Binder mutations against a polyketide cyclase

The site on this polyketide cyclase from Gammaproteobacteria poses a mixed chemical problem. Methionines, prolines and a tryptophan offer nonpolar surface, while loop backbone and several aspartates call for polar partners. A binder has to cover the former without stripping water from the latter and leaving them unpaired. All structures and binding effects here come from computation, not measurement.

Target sequence: MVEVHLAREFNVPAAEVWALLADFGDINWAPGIDKIEVIGGGIGMTRRLHIKGMDPIDEVLTAQDHQAMSFAYDIPRGVPMPVSNYSANAQVTALDGKRCRVDWYGRAEPEKVTDSDAAAMIQGAYEMLLQWVDDWLTARA

Starting minibinder, 77 residues: NKGLKLTKKDNFEVNLAIFRYLSYKRRVREKGEVDEEAKELFQETLKKMRELAKKFPNSDAVPVRYLIQLLKEHEEE

This is the structural model for those sequences.
């Protein structure tokens, strides 16, 4: 089991970041996804991500709290890293009326890679996804 | 720090190639057969992986090292 934590500050109000993350069925801020299928609604819903040349990635919403601005998910099928039993949760925290911080936490079992390498790949994925959120918000500011 | 950090674009390309490689291998393992289009896309993925490995032959970056490991495993099959 590896555990990864990444934090990033954003120069936008917390509500704007949360609006993107909270809509679990819509991740238009992430480039390179050809189609998103939404299966179900609320806790237990699946966002099935289709990317050319890949089997779908199934991400399942396991918890969400709009007041706390937090959610959790797992990836039961199609995880795009050499890991299994992947799950994650994220928290948006207001720093003031114009800024916020996002904390992303992940955990998984390494598959045929070292603990250190698995953790580094997960951290790299979080760095990339948070950069995509920032790019999206900056382009529309 | 022994390695240079990849640019954002390079990091995306390396990770995408890894994703495509792993997805194809999983599909073959689980379904046993793949169509001709899937085979062609996999050959493009392997080509891209070889190009990326040549571009970053001594990188300490974890995704690059893993990409090179996958290529070695594939060639030994």
């Amino acid at each position: 089991m590896v555990e990864v934590h990444l934090a990033r500050e954003f120069n936008v109000p917390a509500a704007e970041v949360w609006a993107l993350l909270a809509d679990f069925g819509d991740i238009n801020w992430a480039p390179g996804i050809d189609k998103i299928e939404v299966i179900g609604g609320g806790i237990g819903m699946t966002r099935r991500l289709h990317i050319k040349g890949m089997d779908p990635i199934d991400e399942v919403l396991t918890a969400q709290d709009h007041q706390a601005m937090s959610f959790a998910y797992d990836i039961p099928r199609g995880v795009p890293m050499p890991v299994s039993n992947y799950s994650a949760n994220a928290q948006v925290t207001a720093l003031d009326g114009k800024r916020c911080r996002v904390d992303w936490y992940g955990r998984a079992e390494p598959e045929k890679v070292t603990d250190s390498d698995a953790a580094a790949m997960i951290q790299g994925a979080y760095e990339m996804l948070l950069q995509w959120v920032d790019d999206w918000l900056t382009a529309r500011a | 720090n022994k390695g240079l950090k990849l640019t954002k674009k390079d990091n995306f390309e390396v990770n995408l190639a890894i994703f495509r490689y792993l997805s194809y291998k999983r599909r073959v393992r689980e379904k046993g057969e793949v169509d001709e289009e899937a085979k062609e896309l996999f050959q493009e993925t392997l080509k891209k992986m070889r190009e990326l490995a040549k571009k970053f032959p001594n990188s300490d970056a974890v995704p690059v090292r893993y990409l090179i490991q996958l290529l070695k495993e594939h060639e030994e099959e």

The binder's first helix supplies most of the starting interface, running from the target helix that carries Met128 and Gln131 to the target loops around Met54 and Pro80. Its third helix meets target Asp117, Ala120 and Met121. Every mutation is in the binder, and each mutant is compared with the baseline, the best design up to that point.

1. Mutant Phe19→Tyr: predicted binding is on par with the baseline. Either ring rests against target Met54 and Pro80, and the added hydroxyl finds no hydrogen bond to the target. Farther away, binder Lys8 loses its packing against target Gln131. The shared aromatic ring appears to do the work at this position, and the baseline keeps Phe19.

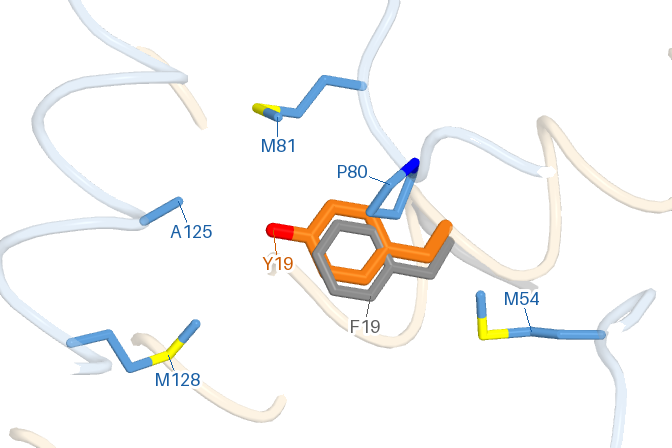
Phe19→Tyr, with the old side chain in gray, the new one in orange, and target residues including Met54 and Pro80 in blue. These views use one predicted model apiece and draw its polar contacts as dashes; the text goes by what most predictions agree on, which may be fewer bonds.

2. Within the binder, Phe12→Leu, Leu22→Arg and Ser23→Ala together decrease predicted affinity. In the baseline, Phe12 covers target Met128 and Trp132, Leu22 meets target Met81, and Ser23 hydrogen-bonds to the backbone of target Asp55. The mutant cannot be placed reliably on the target. Lost ring surface, a charge beside methionine and a missing hydroxyl are all plausible causes, and none of the mutations is kept.

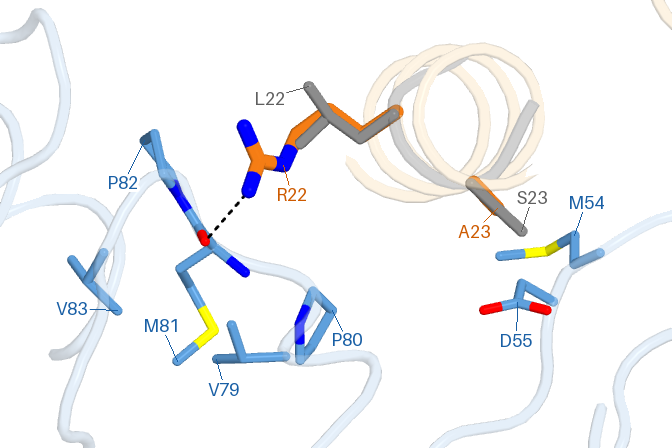
Leu22→Arg and Ser23→Ala beside target Met54, Asp55, Pro80 and Met81.

3. Due to Arg27→Tyr, the modelled interaction is severely undermined. Binder Arg27 lies against target Asp55 and forms a salt bridge with it, whereas the mutant has no dependable bound arrangement. A neutral phenol cannot balance a carboxylate, so the missing positive charge is a likely cause. Arg27 stays.

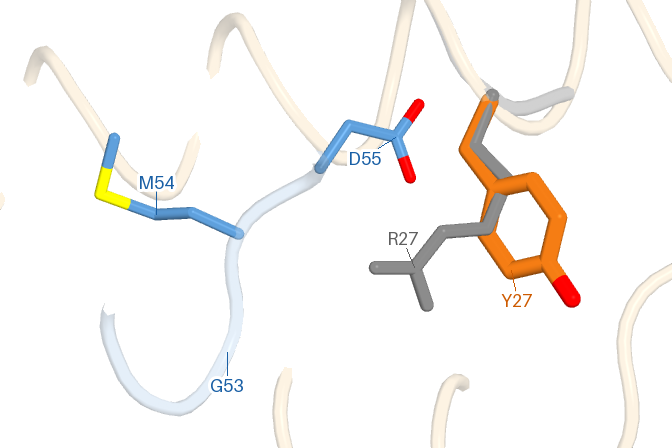
Arg27→Tyr, overlaid on the earlier design's pose, with target Gly53, Met54 and Asp55.

4. Mutant Asn11→Val: binding is expected to roughly match the baseline. Binder Asn11, on the first helix, only grazes target Met128, and valine makes no consistent contact at all. The position seems too peripheral for a nonpolar side chain to bury useful surface. The mutation is not carried forward.

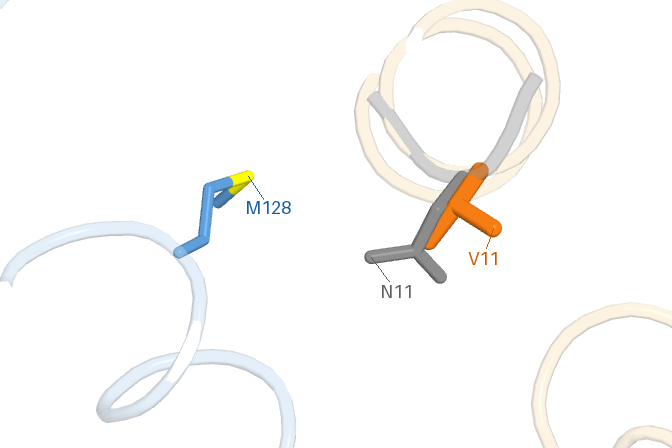
Asn11→Val near target Met128.

5. The Arg26→Met change sharply decreases the binder's computed affinity. Arg26 lies along target Gly78 and hydrogen-bonds to the backbone of target Val79; with methionine, the binder's placement becomes uncertain. Methionine is also long and flexible but has no side-chain donor, which suggests that this loop needs a polar partner for its backbone. Arg26 is retained.

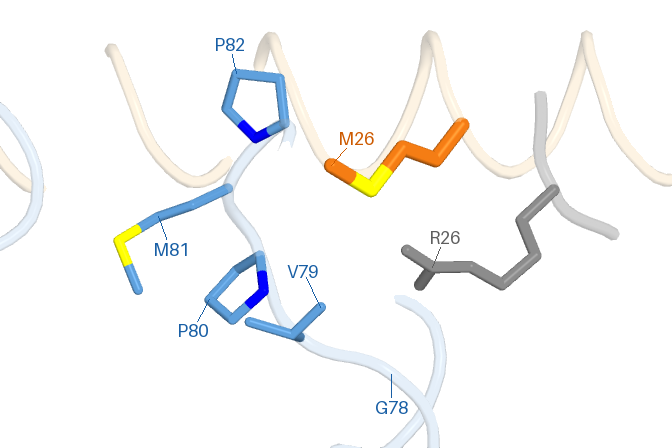
Arg26→Met beside the target segment from Gly78 to Pro82.

6. With Ser23→Phe, the predicted interaction is greatly weakened. The small serine fits against target Met54 while bonding to the backbone of target Asp55. No trustworthy complex emerges for the mutant, but phenylalanine lacks the hydroxyl and is probably too bulky for such a close approach of helix to loop. The baseline keeps Ser23.

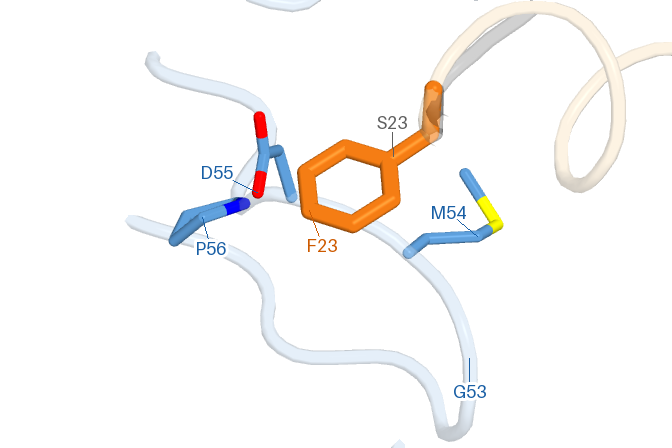
Ser23→Phe, overlaid on the earlier design's pose, with target Gly53, Met54, Asp55 and Pro56.

7. Mutant Arg20→Asn: the binder is predicted to be far looser than the baseline. Arg20 reaches past target Met54, touching it, to hydrogen-bond with the backbone of target Lys52. The mutant's contacts cannot be assigned with confidence. Asparagine can also donate a hydrogen bond, but it is uncharged and may be too short to span this gap. Arg20 stays.

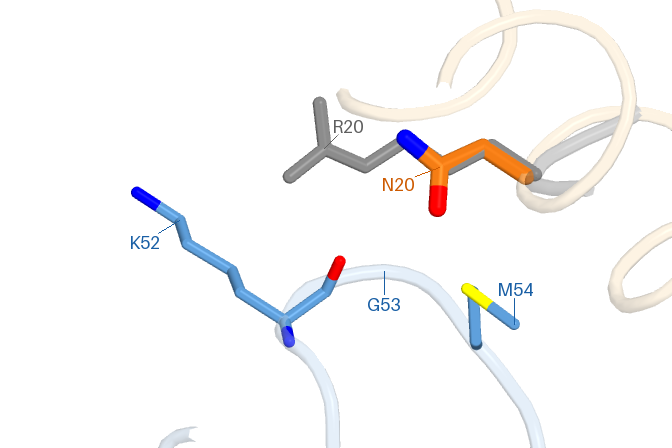
Arg20→Asn, overlaid on the earlier design's pose, with target Lys52, Gly53 and Met54.

8. Within the binder, Asn11→Val, Phe19→Leu and Glu30→Gln lower the expected affinity, and the bound geometry is unresolved. Val11 makes little difference alone, and Gln30 should remove the repulsion between binder Glu30 and target Asp55. Suspicion therefore falls on losing the Phe19 ring from target Met54 and Pro80, although this mutant does not isolate that change. The set is dropped.

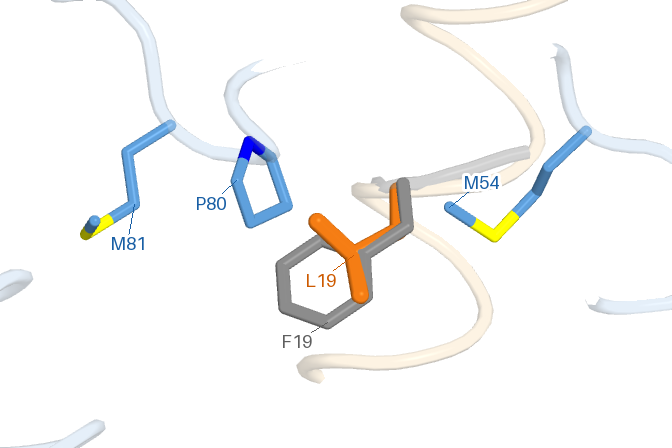
Phe19→Leu with target Met54, Pro80 and Met81.

9. Due to Phe12→Glu, Leu22→Tyr and Ser23→Glu, the computed interaction is undermined. Without a reliable placement, only the old contacts offer clues. Glu12 puts charge where a ring covers target Met128 and Trp132, Tyr22 adds bulk at target Met81, and Glu23 brings an acid close to target Asp55. Any of these could contribute, and the baseline stands.

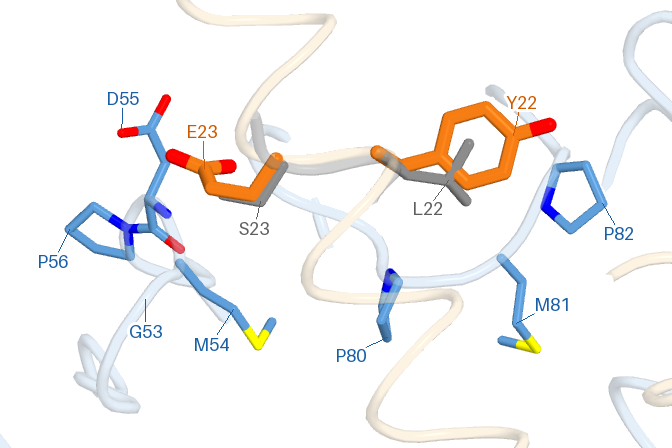
Ser23→Glu and Leu22→Tyr, overlaid on the earlier design's pose, with target Met54, Asp55, Met81 and Pro82.

10. Mutant Leu22→Ile: predicted binding is tighter than the baseline. Both isomers contact target Met81, so the differences appear elsewhere. Binder Lys8 trades its hydrogen bond to target Gln131 for a salt bridge with target Asp135. Binder Asn15 settles against target Met128 as binder Phe12 leaves it, and binder Arg20 gains contact with target Gly53. Branching nearer the backbone may subtly reseat the helix. Ile22 enters the baseline.

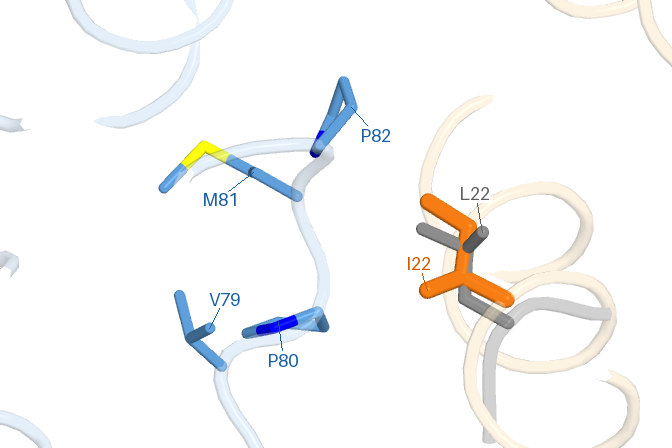
Leu22→Ile against target Val79, Pro80, Met81 and Pro82.

11. In the binder's third helix, Val62→Lys greatly decreases predicted affinity. Valine sits against target Asp117 and Ala120, while lysine merely brushes Ala120. Binder Arg65 also loses its salt bridge to target Asp117, and binder Tyr66 and Arg20 lose target Pro82 and Gly53, respectively. New contacts from binder Phe19 and Leu41 do not compensate. Despite the nearby acid, this spot seems to suit a compact nonpolar group, and Val62 stays.

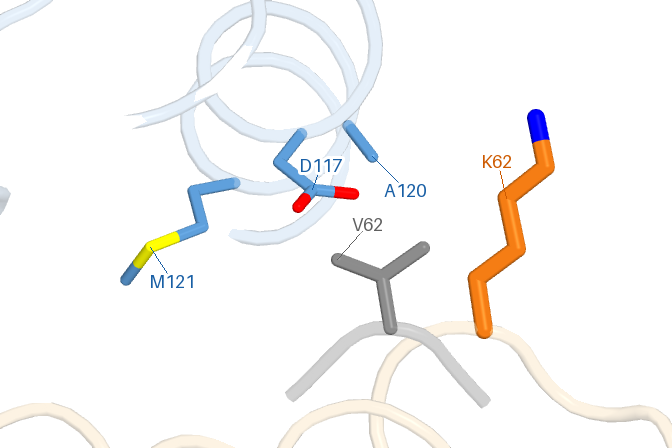
Val62→Lys with target Asp117, Ala120 and Met121.

12. With Phe12→Tyr, Ile22→Leu and Arg65→Lys, the modelled interaction is much weaker. Tyr12 keeps target Trp132 and adds target Met128, which binder Asn15 loses. Leu22 contacts target Pro82 in place of Met81, and Lys65 fails to keep the salt bridge to target Asp117. Undoing the favorable isoleucine probably explains part of the drop, but the shares cannot be separated. The baseline is unchanged.

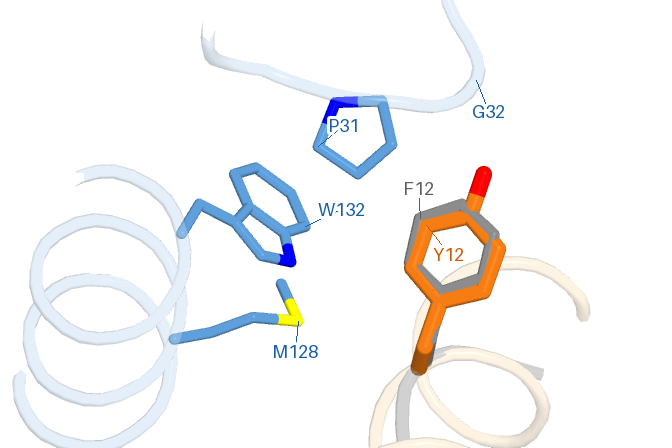
Phe12→Tyr with target Pro31, Gly32, Met128 and Trp132.

13. Mutant Lys8→Arg: the binder is expected to hold more tightly than the baseline. Both side chains lie against target Gln131 and form a salt bridge with target Asp135, so the contacts alone do not explain the gain. Arginine's broad guanidinium group may offer better hydrogen-bonding geometry to these polar neighbors. Arg8 is carried forward.

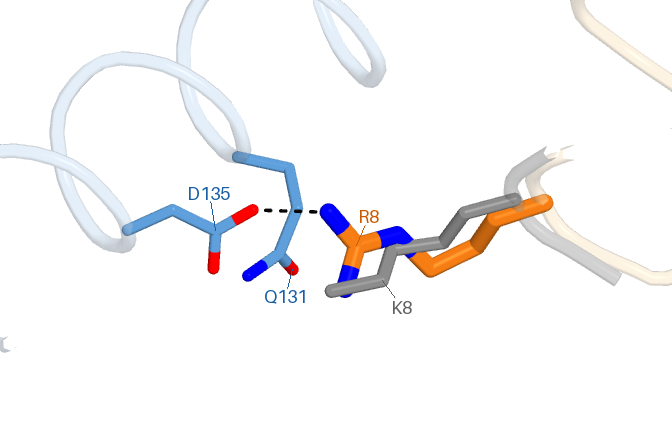
Lys8→Arg beside target Gln131 and Asp135.

14. Within the binder, Gly3→Asp, Asn15→Tyr and Leu41→Asn greatly increase computed affinity. Where Asn15 meets only target Met128, Tyr15 spreads across target Met121, Gly124, Ala125 and Met128 and hydrogen-bonds to the Met121 backbone. The small glycine and alanine plausibly leave room for a ring. Binder Phe12, Ile18 and Ile22 also gain contact with target Met128, Met121 and Pro82, respectively. Asp3, in a loop, makes no lasting contact, and position 41 remains marginal, so Tyr15 is the likeliest contributor, though it is not tested alone. All three mutations join the baseline.

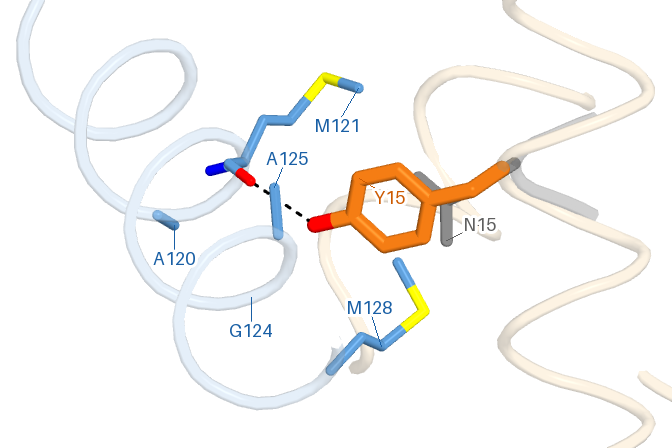
Asn15→Tyr with target Met121, Gly124, Ala125 and Met128.

15. After Arg27→Lys, the predicted interaction is essentially undisturbed. Lysine preserves the salt bridge to target Asp55. Set beside the large loss with tyrosine in mutant 3, this suggests that positive charge matters more here than the particular group carrying it. With no clear gain, the baseline keeps Arg27.

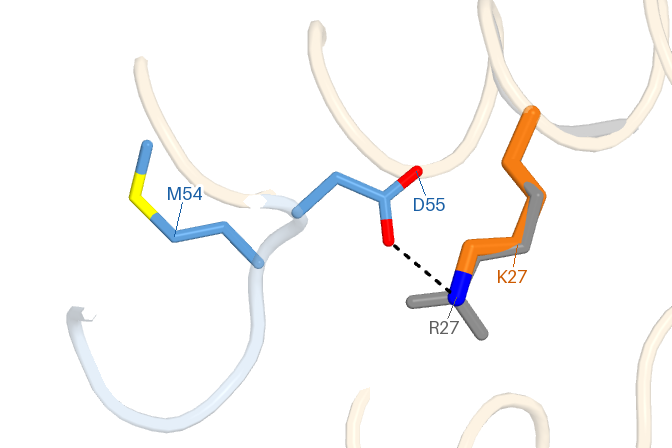
Arg27→Lys beside target Met54 and Asp55.

16. Mutant Leu4→Pro, Tyr15→Gln and Arg20→Gln: modelled binding is far looser than the baseline. Gln15 retains only target Met128, giving up the backbone hydrogen bond and the rest of the ring's footprint. Gln20 still bonds to the backbone of target Lys52 and touches target Met54, but loses target Gly53. Neither residue at loop position 4 engages the target steadily. Losing Tyr15 looks like the main cost, though the others may add to it. None is kept.

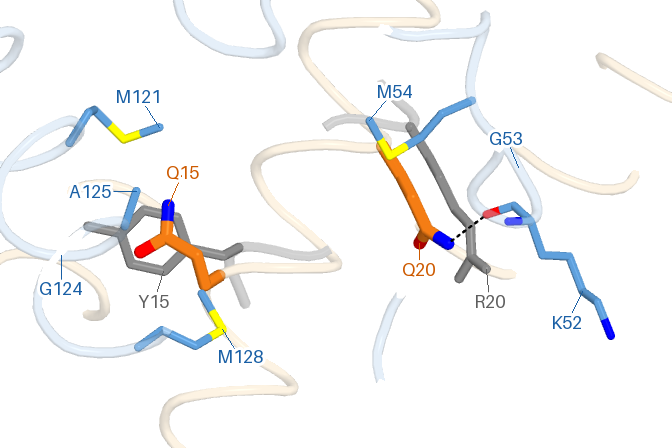
Tyr15→Gln and Arg20→Gln with target Lys52, Met54, Met121 and Met128.

17. Together, Phe12→Pro, Asn41→Asp and Glu77→Gln decrease the binder's predicted affinity. Phe12 spans target Pro31, Met128 and Trp132, whereas proline reaches only Met128 and may also strain the helix. Binder position 41 still skims the target, and position 77 has no stable contact. The lost ring is the most plausible cause, and added packing between binder Arg27 and target Asp55 does not offset the loss. The baseline stands.

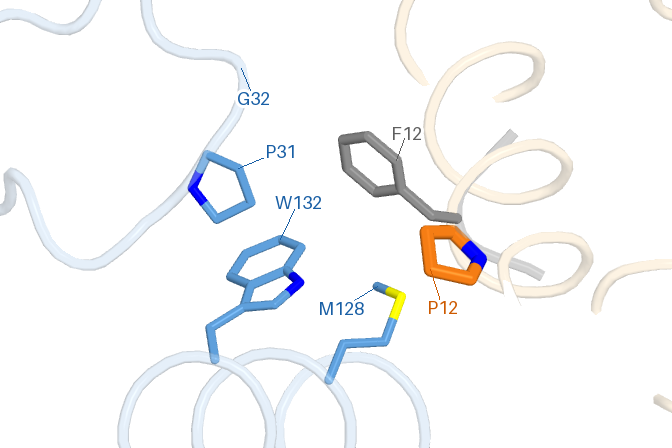
Phe12→Pro with target Pro31, Gly32, Met128 and Trp132.

18. With Asn41→Leu, Ser59→Asn and Arg65→Lys, the computed interaction is about the same. Either residue at position 41, on the second helix, only brushes target Lys52 and Gly53, and loop position 59 has no regular partner. Lys65 again loses the salt bridge to target Asp117, while binder Ile22 and Arg26 lose target Pro82 and Gly78, respectively. That bridge thus appears dispensable, at least in this background. The mutations are not adopted.

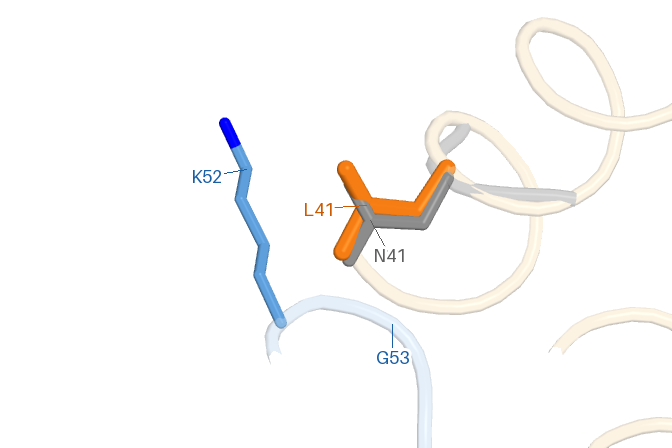
Asn41→Leu near target Lys52 and Gly53.

19. Mutant Ile22→Tyr: predicted binding is looser than the baseline. Tyrosine touches target Pro80, Met81 and Pro82 just as isoleucine does, and binder Phe19 even gains target Met81, so the contacts do not account for the loss. A large ring with a polar tip may simply fit this loop less comfortably. Ile22 stays.

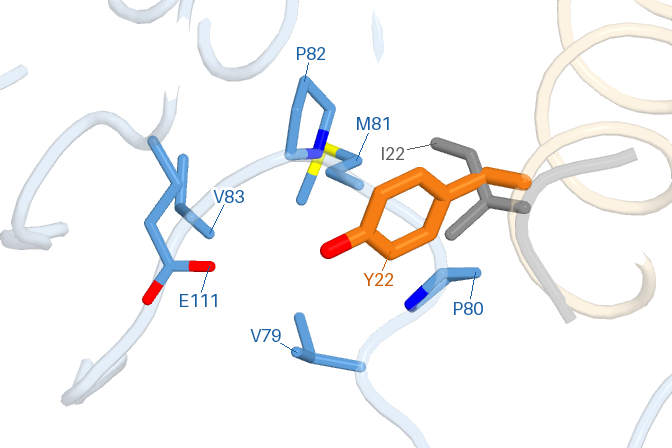
Ile22→Tyr with target Val79 through Val83 and Glu111.

The best design is mutant 14, which differs from the start by Gly3→Asp, Lys8→Arg, Asn15→Tyr, Leu22→Ile and Leu41→Asn. Its interface is modelled with confidence, and it is predicted to bind far better than the starting design.

Final sequence: NKDLKLTRKDNFEVYLAIFRYISYKRRVREKGEVDEEAKENFQETLKKMRELAKKFPNSDAVPVRYLIQLLKEHEEE

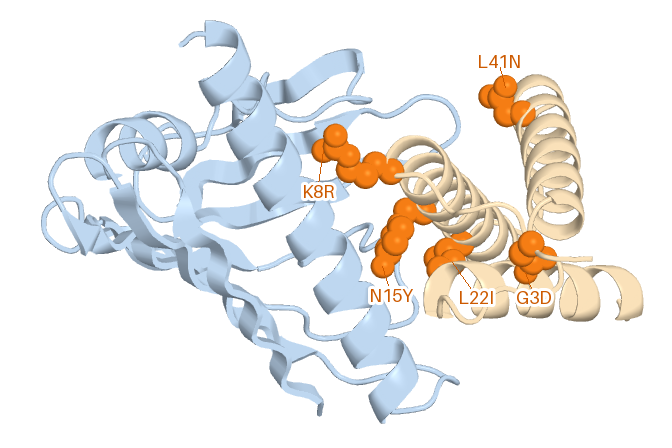
The final complex, with the target in pale blue, the binder in pale orange, and side chains that differ from the start as orange spheres.

For this target, the predictions favor a first helix that combines nonpolar coverage with well-placed polar groups. Aromatic rings at binder positions 12, 15 and 19 cover the methionine-rich surface, with Tyr15 also bonding to the target's backbone, although the evidence for needing these rings comes from combined mutations. Isoleucine is preferred to leucine or tyrosine at position 22. On the third helix, compact Val62 is favored over lysine, and Tyr66 adds nonpolar contact but is never varied.

Among the binder's polar positions, the predictions favor Arg20, a small Ser23 and Arg26 as partners for the target's loop backbone, Arg8 opposite target Asp135, and either arginine or lysine at position 27 opposite target Asp55. Binder positions 11 and 41 appear more tolerant. The changes they disfavor most clearly are a short side chain at 20, a bulky one at 23, loss of the hydrogen-bond donor at 26, loss of the positive charge at 27, and a long charged side chain at 62.